Target, a bacterial multi-ubiquitin domain-containing protein (possibly one domain of it): MTSRDADKGFDIIVNGTNHSVPNDEVSFDQVVDIAYPSGGRGPLITYTVDFYNGAGRPPEGKLTKDQKAKIKDGTVFNVTRTDRS

Starting antibody Fv: VH: DVQLQESGPSLVKPSQTLSLTCSVTGDSITRTLWSWIRKFPGNRLEYMGFVYHDGSANYNPSLKSRISITRDTSKNQYYLDLNSVTTEDTATYYCANGLLRYWGQGTLVTVSA VL: DIVLTQSPATLSVTPGNSVSLSCRASQSISNSLHWYQQKSHESPRLLIKYASTRLSGIPSRFSGSGSGTDFTLSINSVETEDFGMYFCQQSYTKLLTFGGGTKLEIK

Predicted complex (target, then binder):
């Protein structure tokens, strides 16, 4: 059965893999959870999020913990997990 | 308004390098992922790999010793090099964006002695 | 590699009739299955993304369903412009793979 609201989502690329998200913004935590669904949180775990081809201004940069990125089809996220334990 | 167009030789001899160019208009190749796909006789499609916005690449493991995908940002072009070709590499080669929404029109490359 | 098996290989249909094309994945790919149409001398055209979402501009007679391993593309009331090849493609992994295709031809 087809969706009633065709083409509503946004198709992004996270660490080279395609994902569909429902809104025109993604948060730091959303992207981290997409990239590392079992990666966890903790004082010795750091995530770095870079984005490219975003819908906002500037269209690229780093996404920090309290920020959201405006997205479009083809927005790219690179997420790096560092464990200092 | 993104458009992709493949160019390069239509005939390559066995053991040589197959080299193709994808010219992109309507978008910058520095902004997203760009891919190569090929279609063999008999309609089998094979994803060959992609190049990231920063020039790093990811390849189909079946081709990894023979394939290189590179770019020239000043020309807004990216490239396919496939080394040591055989007749089994005869195919129509397509360039496409990372979401496979925009495709070039394809170019047939025949590998023949 | 994730193998996608399409059936039937060829489907002969009289315009106005409806058809269903099958794509079966070698492992669960959730809803990360996409359908393309390719007519003679053209490049592939994306019809359906993520199993069931029709792209803008695609006629409503095309619909997709399924999840996990079994997926179906349905074409209600086939039109003459619909004849050609249909491919499924998965994006569950970085290594994108395609099905072997179904040829839709006039009966």
């Amino acid at each position: 059965m087809t969706s009633r609201d065709a083409d509503k989502g946004f198709d992004i690329i996270v660490n080279g893999t395609n994902h569909s998200v429902p809104n025109d913004e993604v948060s730091f935590d959303q992207v981290v959870d997409i990239a590392y669904p079992s990666g966890g949180r903790g004082p010795l775990i750091t995530y770095t999020v870079d984005f490219y081809n975003g819908a906002g201004r500037p269209p690229e940069g780093k996404l920090t913990k309290d920020q959201k990125a405006k997205i479009k089809d083809g927005t790219v996220f690179n997420v790096t997990r560092t464990d200092r334990s | 308004d993104v458009q992709l167009q493949e160019s390069g030789p239509s005939l390559v001899k066995p053991s040589q390098t197959l080299s193709l160019t994808c010219s992109v208009t309507g978008d910058s190749i520095t902004r997203t992922l760009w891919s190569w796909i090929r279609k063999f006789p008999g309609n089998r499609l094979e994803y060959m790999g992609f190049v990231y916005h920063d020039g790093s690449a990811n390849y189909n493991p079946s081709l990894k010793s023979r394939i290189s995908i590179t770019r020239d940002t000043s020309k807004n072009q990216y490239y396919l090099d496939l080394n040591s070709v055989t007749t089994e590499d005869t195919a129509t080669y397509y360039c496409a964006n990372g979401l496979l929404r925009y495709w070039g029109q394809g170019t047939l490359v025949t590998v023949s002695a | 590699d994730i193998v996608l098996t399409q059936s039937p290989a060829t489907l002969s249909v009289t315009p106005g009739n409806s058809v269903s094309l099958s794509c079966r994945a070698s492992q669960s790919i959730s809803n990360s299955l996409h359908w393309y149409q390719q007519k003679s001398h053209e490049s592939p055209r994306l019809l359906i993304k993520y199993a069931s979402t029709r792209l803008s501009g695609i006629p409503s007679r095309f619909s997709g369903s399924g999840s996990g391993t079994d997926f179906t593309l349905s074409i209600n009331s086939v039109e003459t412009e619909d004849f050609g090849m249909y491919f499924c493609q998965q994006s569950y992994t970085k290594l994108l793979t395609f099905g072997g295709g179904t040829k839709l031809e006039i009966k």

Binder residues are marked HC (heavy chain) or LC (light chain), and all others are the target's. Numbering is sequential along each chain. All structures and binding effects here are predicted, not measured.

The site spans several target strands and nearby loops. At the start, HC Leu33 and HC Leu99 cover a nonpolar patch around Ile13, HC Arg101 and LC Lys49 form salt bridges with Asp11, and LC Tyr50 lies against His19 and Ser20. Each step modifies the incumbent, the best design so far.

## Step 1

Q: What verdict would you give HC leucine 33 to phenylalanine with LC tyrosine 50 to asparagine?

A: Very unfavourable; predicted binding drops sharply. The leucine rests on Ile13 and Val76, the tyrosine on His19 and Ser20. The variant cannot be placed reliably, so its contacts are unknown and neither mutation can be singled out.

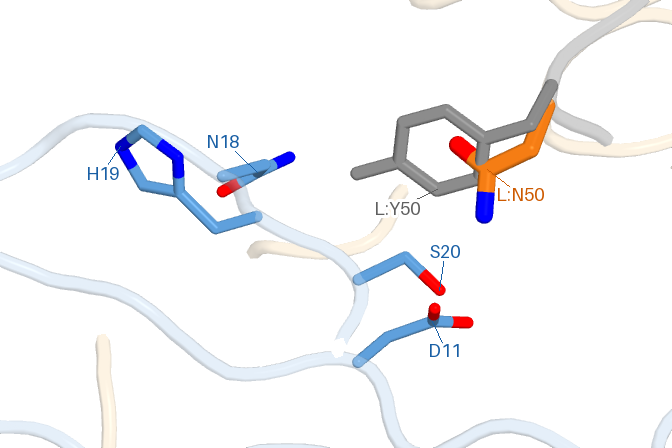
LC tyrosine 50 to asparagine, overlaid on the incumbent's pose, with the old side chain gray, the new orange, and target residues including His19 and Ser20 blue. These views use one predicted model apiece and draw its polar contacts as dashes; the text counts only contacts that most of the models share.

## Step 2

Q: What's the binding outcome of HC arginine 31 to histidine, HC tyrosine 52 to arginine and HC glycine 98 to phenylalanine?

A: A large predicted reduction. The original residues respectively touch Asn53, hydrogen-bond to the Gly16 backbone and graze Asn18. No dependable pose emerges. Crowding where the glycine sat is one possible cause.

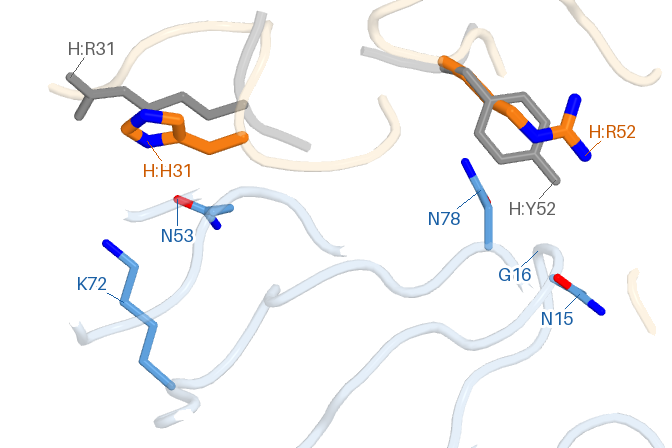
HC tyrosine 52 to arginine and HC arginine 31 to histidine, overlaid on the incumbent's pose near Gly16 and Asn53.

## Step 3

Q: How would binding shift with HC arginine 31 to glutamine, LC arginine 54 to tryptophan and LC tyrosine 92 to lysine?

A: It is predicted to strengthen, and all three are kept. HC Gln31 still meets Asn53, and LC position 92 still only brushes Thr17. Where LC Arg54 grazed Asp7, tryptophan lies against Arg4 and makes a backbone-to-backbone hydrogen bond with Asp5. Aromatic rings suit arginine neighbours, but no mutation's share is isolated.

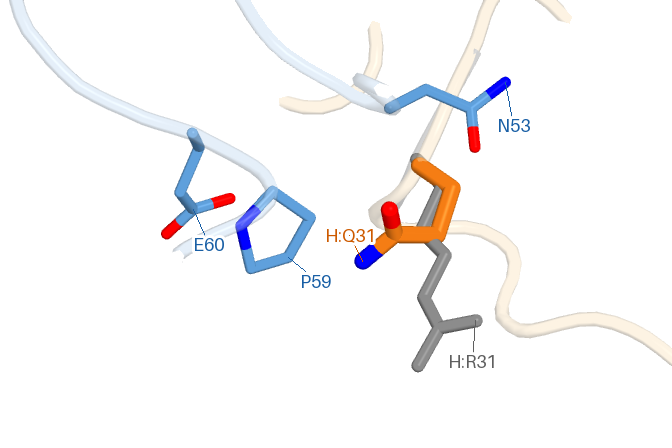
HC arginine 31 to glutamine, with Asn53, Pro59 and Glu60.

## Step 4

Q: Does HC leucine 99 to methionine improve recognition of the target?

A: No, modelled recognition worsens. Leucine touches Asp11, Ile13, Asn18 and Asp73; methionine keeps only the aspartates. The HC Arg101 bridge to Asp11 and the LC Ser91 contact with Asn18 also go. Leucine's shape probably fills this space better.

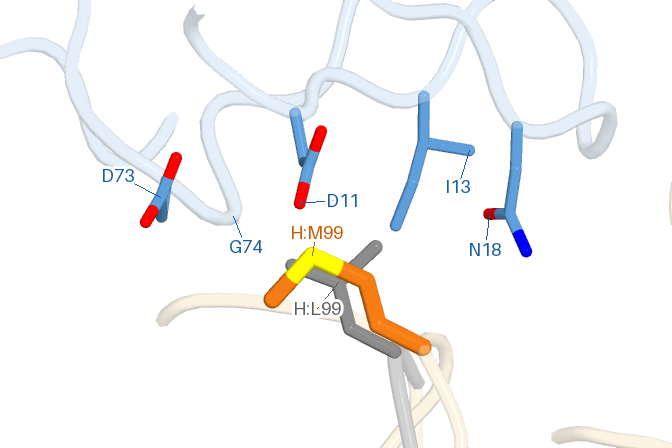
HC leucine 99 to methionine, with Asp11, Ile13, Asn18 and Asp73.

## Step 5

Q: Rate HC tyrosine 52 to arginine, HC glycine 98 to alanine and LC leucine 96 to glutamine: helps, hurts, or neutral?

A: The set hurts predicted binding badly. HC Ala98 gains packing against Ile13 and a backbone hydrogen bond to Asn18, which LC Gln96 just reaches. However, HC Arg52 loses the tyrosine's hold on Gly16, making it a plausible but unproven cause.

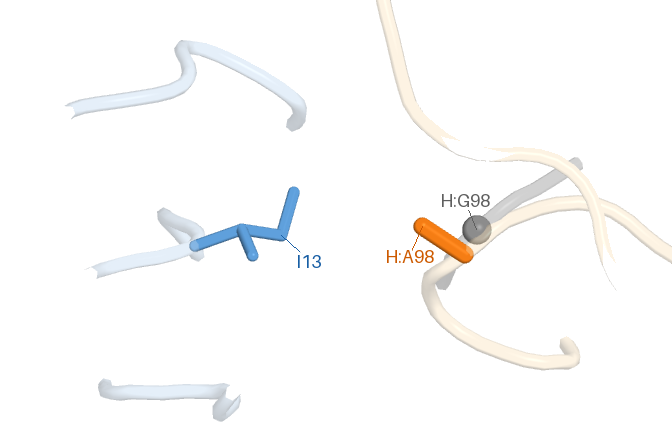
HC glycine 98 to alanine, with Ile13.

## Step 6

Q: What's your verdict on HC leucine 33 to glutamate?

A: Unfavourable; computed binding goes down. Glutamate keeps Ile13 but loses Val76, while HC Leu99 leaves Ile13 and LC Ser91 leaves Asn18. New hydrogen bonds from HC Tyr52 and HC His53 to Asn78 do not compensate. Burying a charge against this nonpolar patch is probably costly.

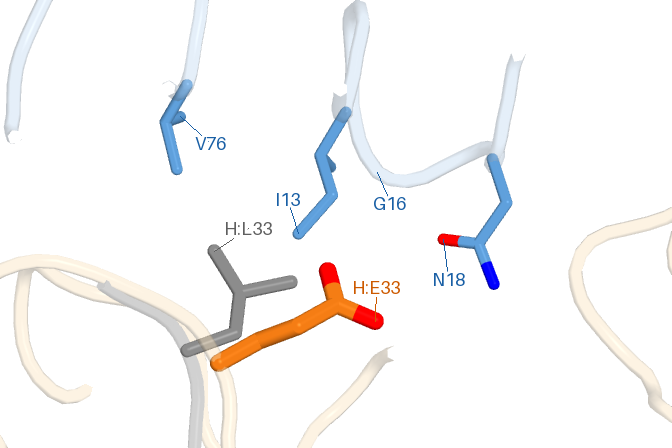
HC leucine 33 to glutamate, with Ile13 and Val76.

## Step 7

Q: What's the outcome of HC glutamine 31 to serine, HC glycine 98 to tyrosine and LC lysine 49 to histidine?

A: A steep reduction in predicted binding. In the incumbent, the glutamine meets Asn53, the glycine skims Ile13 and Asn18, and the lysine bridges to Asp7 and Asp11. The variant's placement is uncertain. Mostly uncharged histidine would replace those bridges poorly, and tyrosine may be too large.

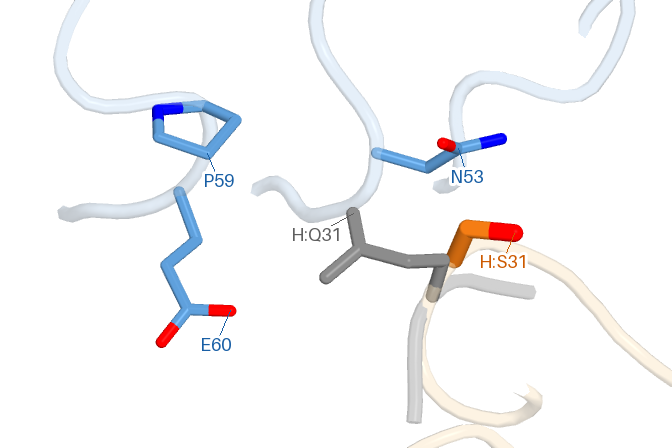
HC glutamine 31 to serine, overlaid on the incumbent's pose near Asn53 and Glu60.

## Step 8

Q: How would binding shift if the binder took on HC glycine 98 to threonine?

A: It is expected to strengthen, so threonine joins the incumbent. Glycine's faint contacts give way to a backbone hydrogen bond with Asn18, although LC Ser91 slips off Asn18 and LC Lys94 off Gly16. Being less flexible than glycine, threonine may steady the loop for that bond.

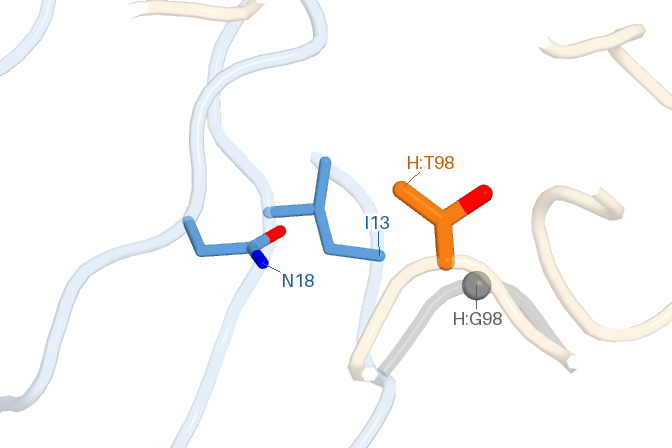
HC glycine 98 to threonine, with Ile13 and Asn18.

## Step 9

Q: Does HC histidine 53 to asparagine with LC leucine 96 to glutamine improve recognition?

A: Yes, predicted recognition improves, and both carry forward. HC Asn53 stays against the target's Tyr52 and adds a hydrogen bond to Asn78, a natural pairing of amides. LC Gln96 brushes Asn18, where leucine had no lasting contact.

Elsewhere, HC Gln31 gains a hydrogen bond to Glu60, HC Thr32 loses one to Gly74, and HC Tyr52 trades its Gly16 bond for packing. The credit belongs to the two mutations together.

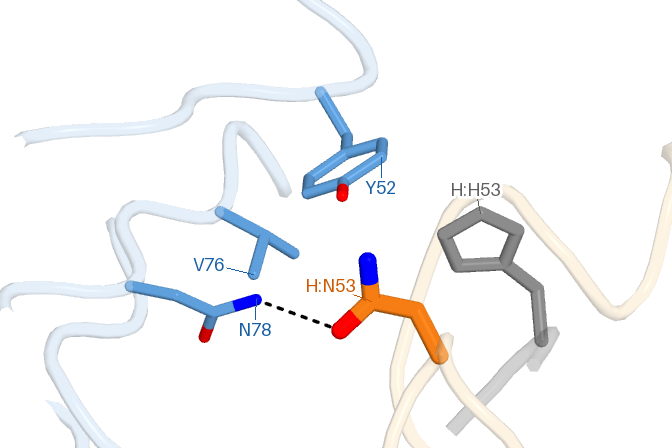
HC histidine 53 to asparagine, with the target's Tyr52, Val76 and Asn78.

## Step 10

Q: Rate HC glutamine 31 to leucine with LC lysine 94 to glutamine: helps, hurts, or neutral?

A: Hurts, by prediction. Leucine still touches the target's Asn53 but cannot hydrogen-bond to its backbone or to Glu60, and HC Leu33 loses Ile13. These losses apparently outweigh a new bond from LC Gln94 to the backbone of Asn15, a residue the lysine only grazed.

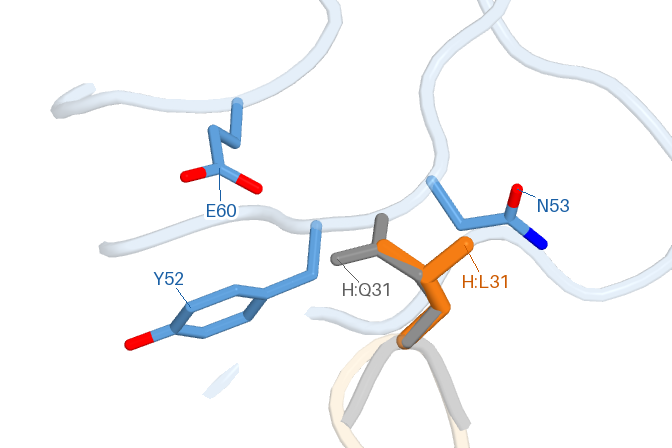
HC glutamine 31 to leucine, with the target's Asn53 and Glu60.

## Step 11

Q: What verdict would you give HC threonine 98 to arginine?

A: Strongly unfavourable; modelled binding plunges. Threonine's backbone bonds to Asn18, whereas the arginine variant finds no reliable pose. The variants with phenylalanine or tyrosine here behave likewise, which suggests that space is limited.

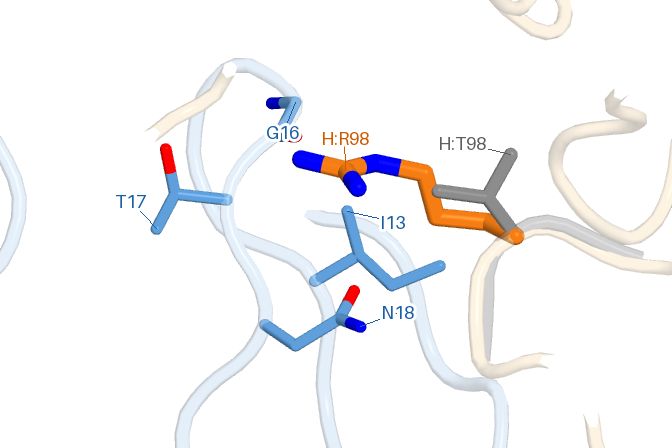
HC threonine 98 to arginine, overlaid on the incumbent's pose near Ile13 and Asn18.

## Step 12

Q: What's the binding outcome of HC phenylalanine 50 to tyrosine with HC tyrosine 52 to tryptophan?

A: A large computed reduction. Both original rings press against Gly16, whose lack of a side chain allows a close approach. Enlarging them may spoil that fit, though there is no trustworthy pose to confirm it.

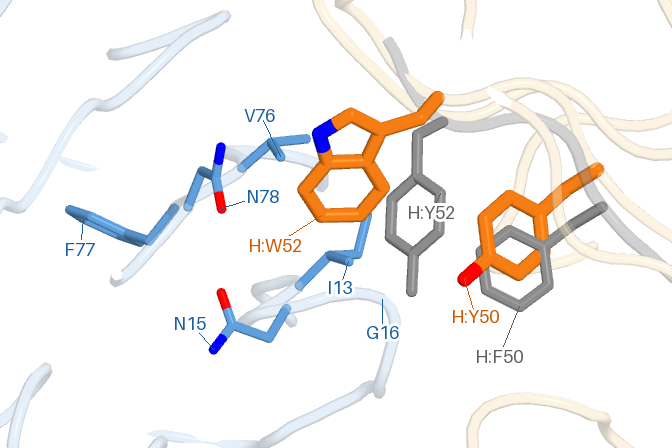
HC tyrosine 52 to tryptophan and HC phenylalanine 50 to tyrosine, with Gly16, Val76 and Asn78.

## Step 13

Q: How would binding shift with HC leucine 33 to glutamine, HC leucine 99 to valine and LC tyrosine 50 to tryptophan?

A: It is predicted to weaken greatly. Glutamine loses Val76, the shorter valine gives up Asp11 and Ile13 and scarcely reaches Asn18, and HC Arg101 loses its Asp11 bridge. Tryptophan keeps Ser20 and adds Asn18, His19 and a hydrogen bond to Asp11, but these gains seemingly cannot offset a loosened centre.

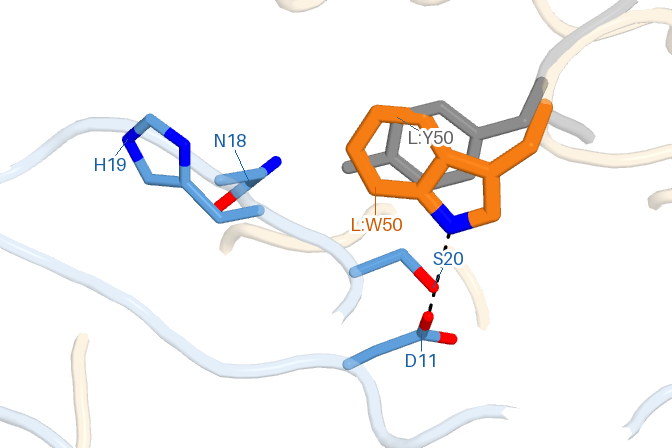
LC tyrosine 50 to tryptophan, with Asp11, Asn18, His19 and Ser20.

## Step 14

Q: Does HC glutamine 31 to histidine with LC lysine 94 to histidine improve recognition?

A: No, predicted recognition worsens. LC His94 turns faint contacts into packing against Gly16 and Thr17, with hydrogen bonds to Thr17 and the Asn15 backbone. HC His31 still touches the target's Asn53 but loses both of glutamine's hydrogen bonds. As in step 10, that loss is the likelier cause.

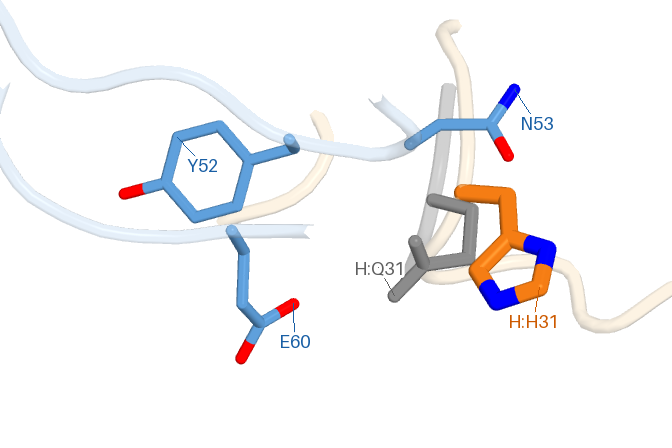
HC glutamine 31 to histidine, with the target's Asn53 and Glu60.

## Step 15

Q: Rate LC lysine 92 to asparagine: helps, hurts, or neutral?

A: It hurts computed binding. Either residue only skims Thr17, and LC Lys94 even gains a contact with Gly16, so the contacts do not explain the decline.

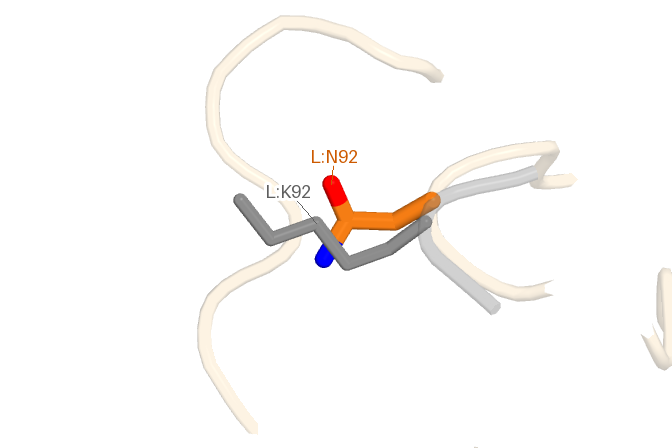
LC lysine 92 to asparagine, with no target residue close enough to draw.

## Step 16

Q: What's your verdict on LC lysine 92 to arginine?

A: Unfavourable; predicted binding goes down. Arginine retains both the positive charge and the glancing contact with Thr17, leaving the cause unclear.

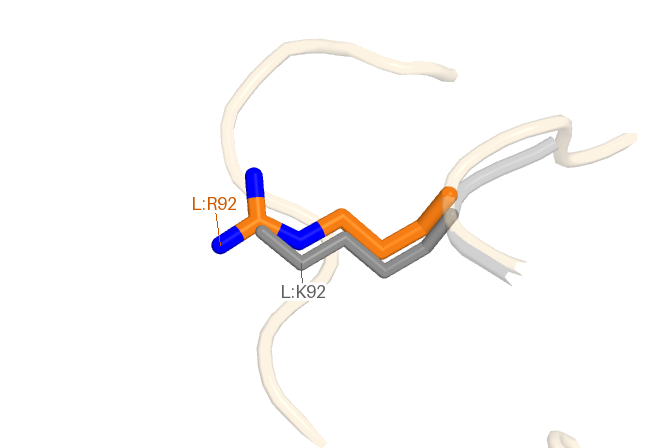
LC lysine 92 to arginine, with no target residue near enough to show.

## The resulting design

The step 9 design is the best overall, with a confident modelled interface and far better predicted binding than the start. It carries HC Gln31, HC Asn53, HC Thr98, LC Trp54, LC Lys92 and LC Gln96.

Final sequence: VH: DVQLQESGPSLVKPSQTLSLTCSVTGDSITQTLWSWIRKFPGNRLEYMGFVYNDGSANYNPSLKSRISITRDTSKNQYYLDLNSVTTEDTATYYCANTLLRYWGQGTLVTVSA VL: DIVLTQSPATLSVTPGNSVSLSCRASQSISNSLHWYQQKSHESPRLLIKYASTWLSGIPSRFSGSGSGTDFTLSINSVETEDFGMYFCQQSKTKLQTFGGGTKLEIK

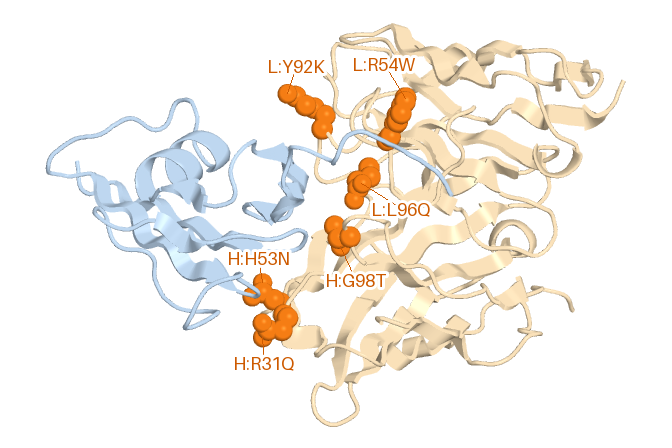
The whole final complex, with the target pale blue, the binder pale orange and side chains that differ from the start as orange spheres.

## What this target wants

The predictions favour a nonpolar centre, with HC Leu33 on Ile13 and Val76, and HC Leu99 against Asp11, Ile13 and Asn18. Beside it, they favour compact HC Thr98, whose backbone bonds to Asn18, and the rings of HC Phe50 and HC Tyr52 against Gly16.

Around that centre, they favour amides: HC Gln31 for the target's Asn53 and Glu60, and HC Asn53 for Asn78. Positive side chains meet the acidic residues, with HC Arg101 at Asp11 and LC Lys49 at Asp7 and Asp11. The aromatic LC Tyr50 and LC Trp54 cover Ser20 and Arg4. Many of these preferences rest on combined mutations and are therefore tentative.

The predictions argue against a bulky residue at HC 98, a negative charge at HC 33, larger rings over Gly16, and replacing HC Leu99. They also prefer lysine to asparagine or arginine at LC 92, for no evident reason. Avoid trading central packing or the hydrogen bonds of HC Gln31 for extra light-chain contacts.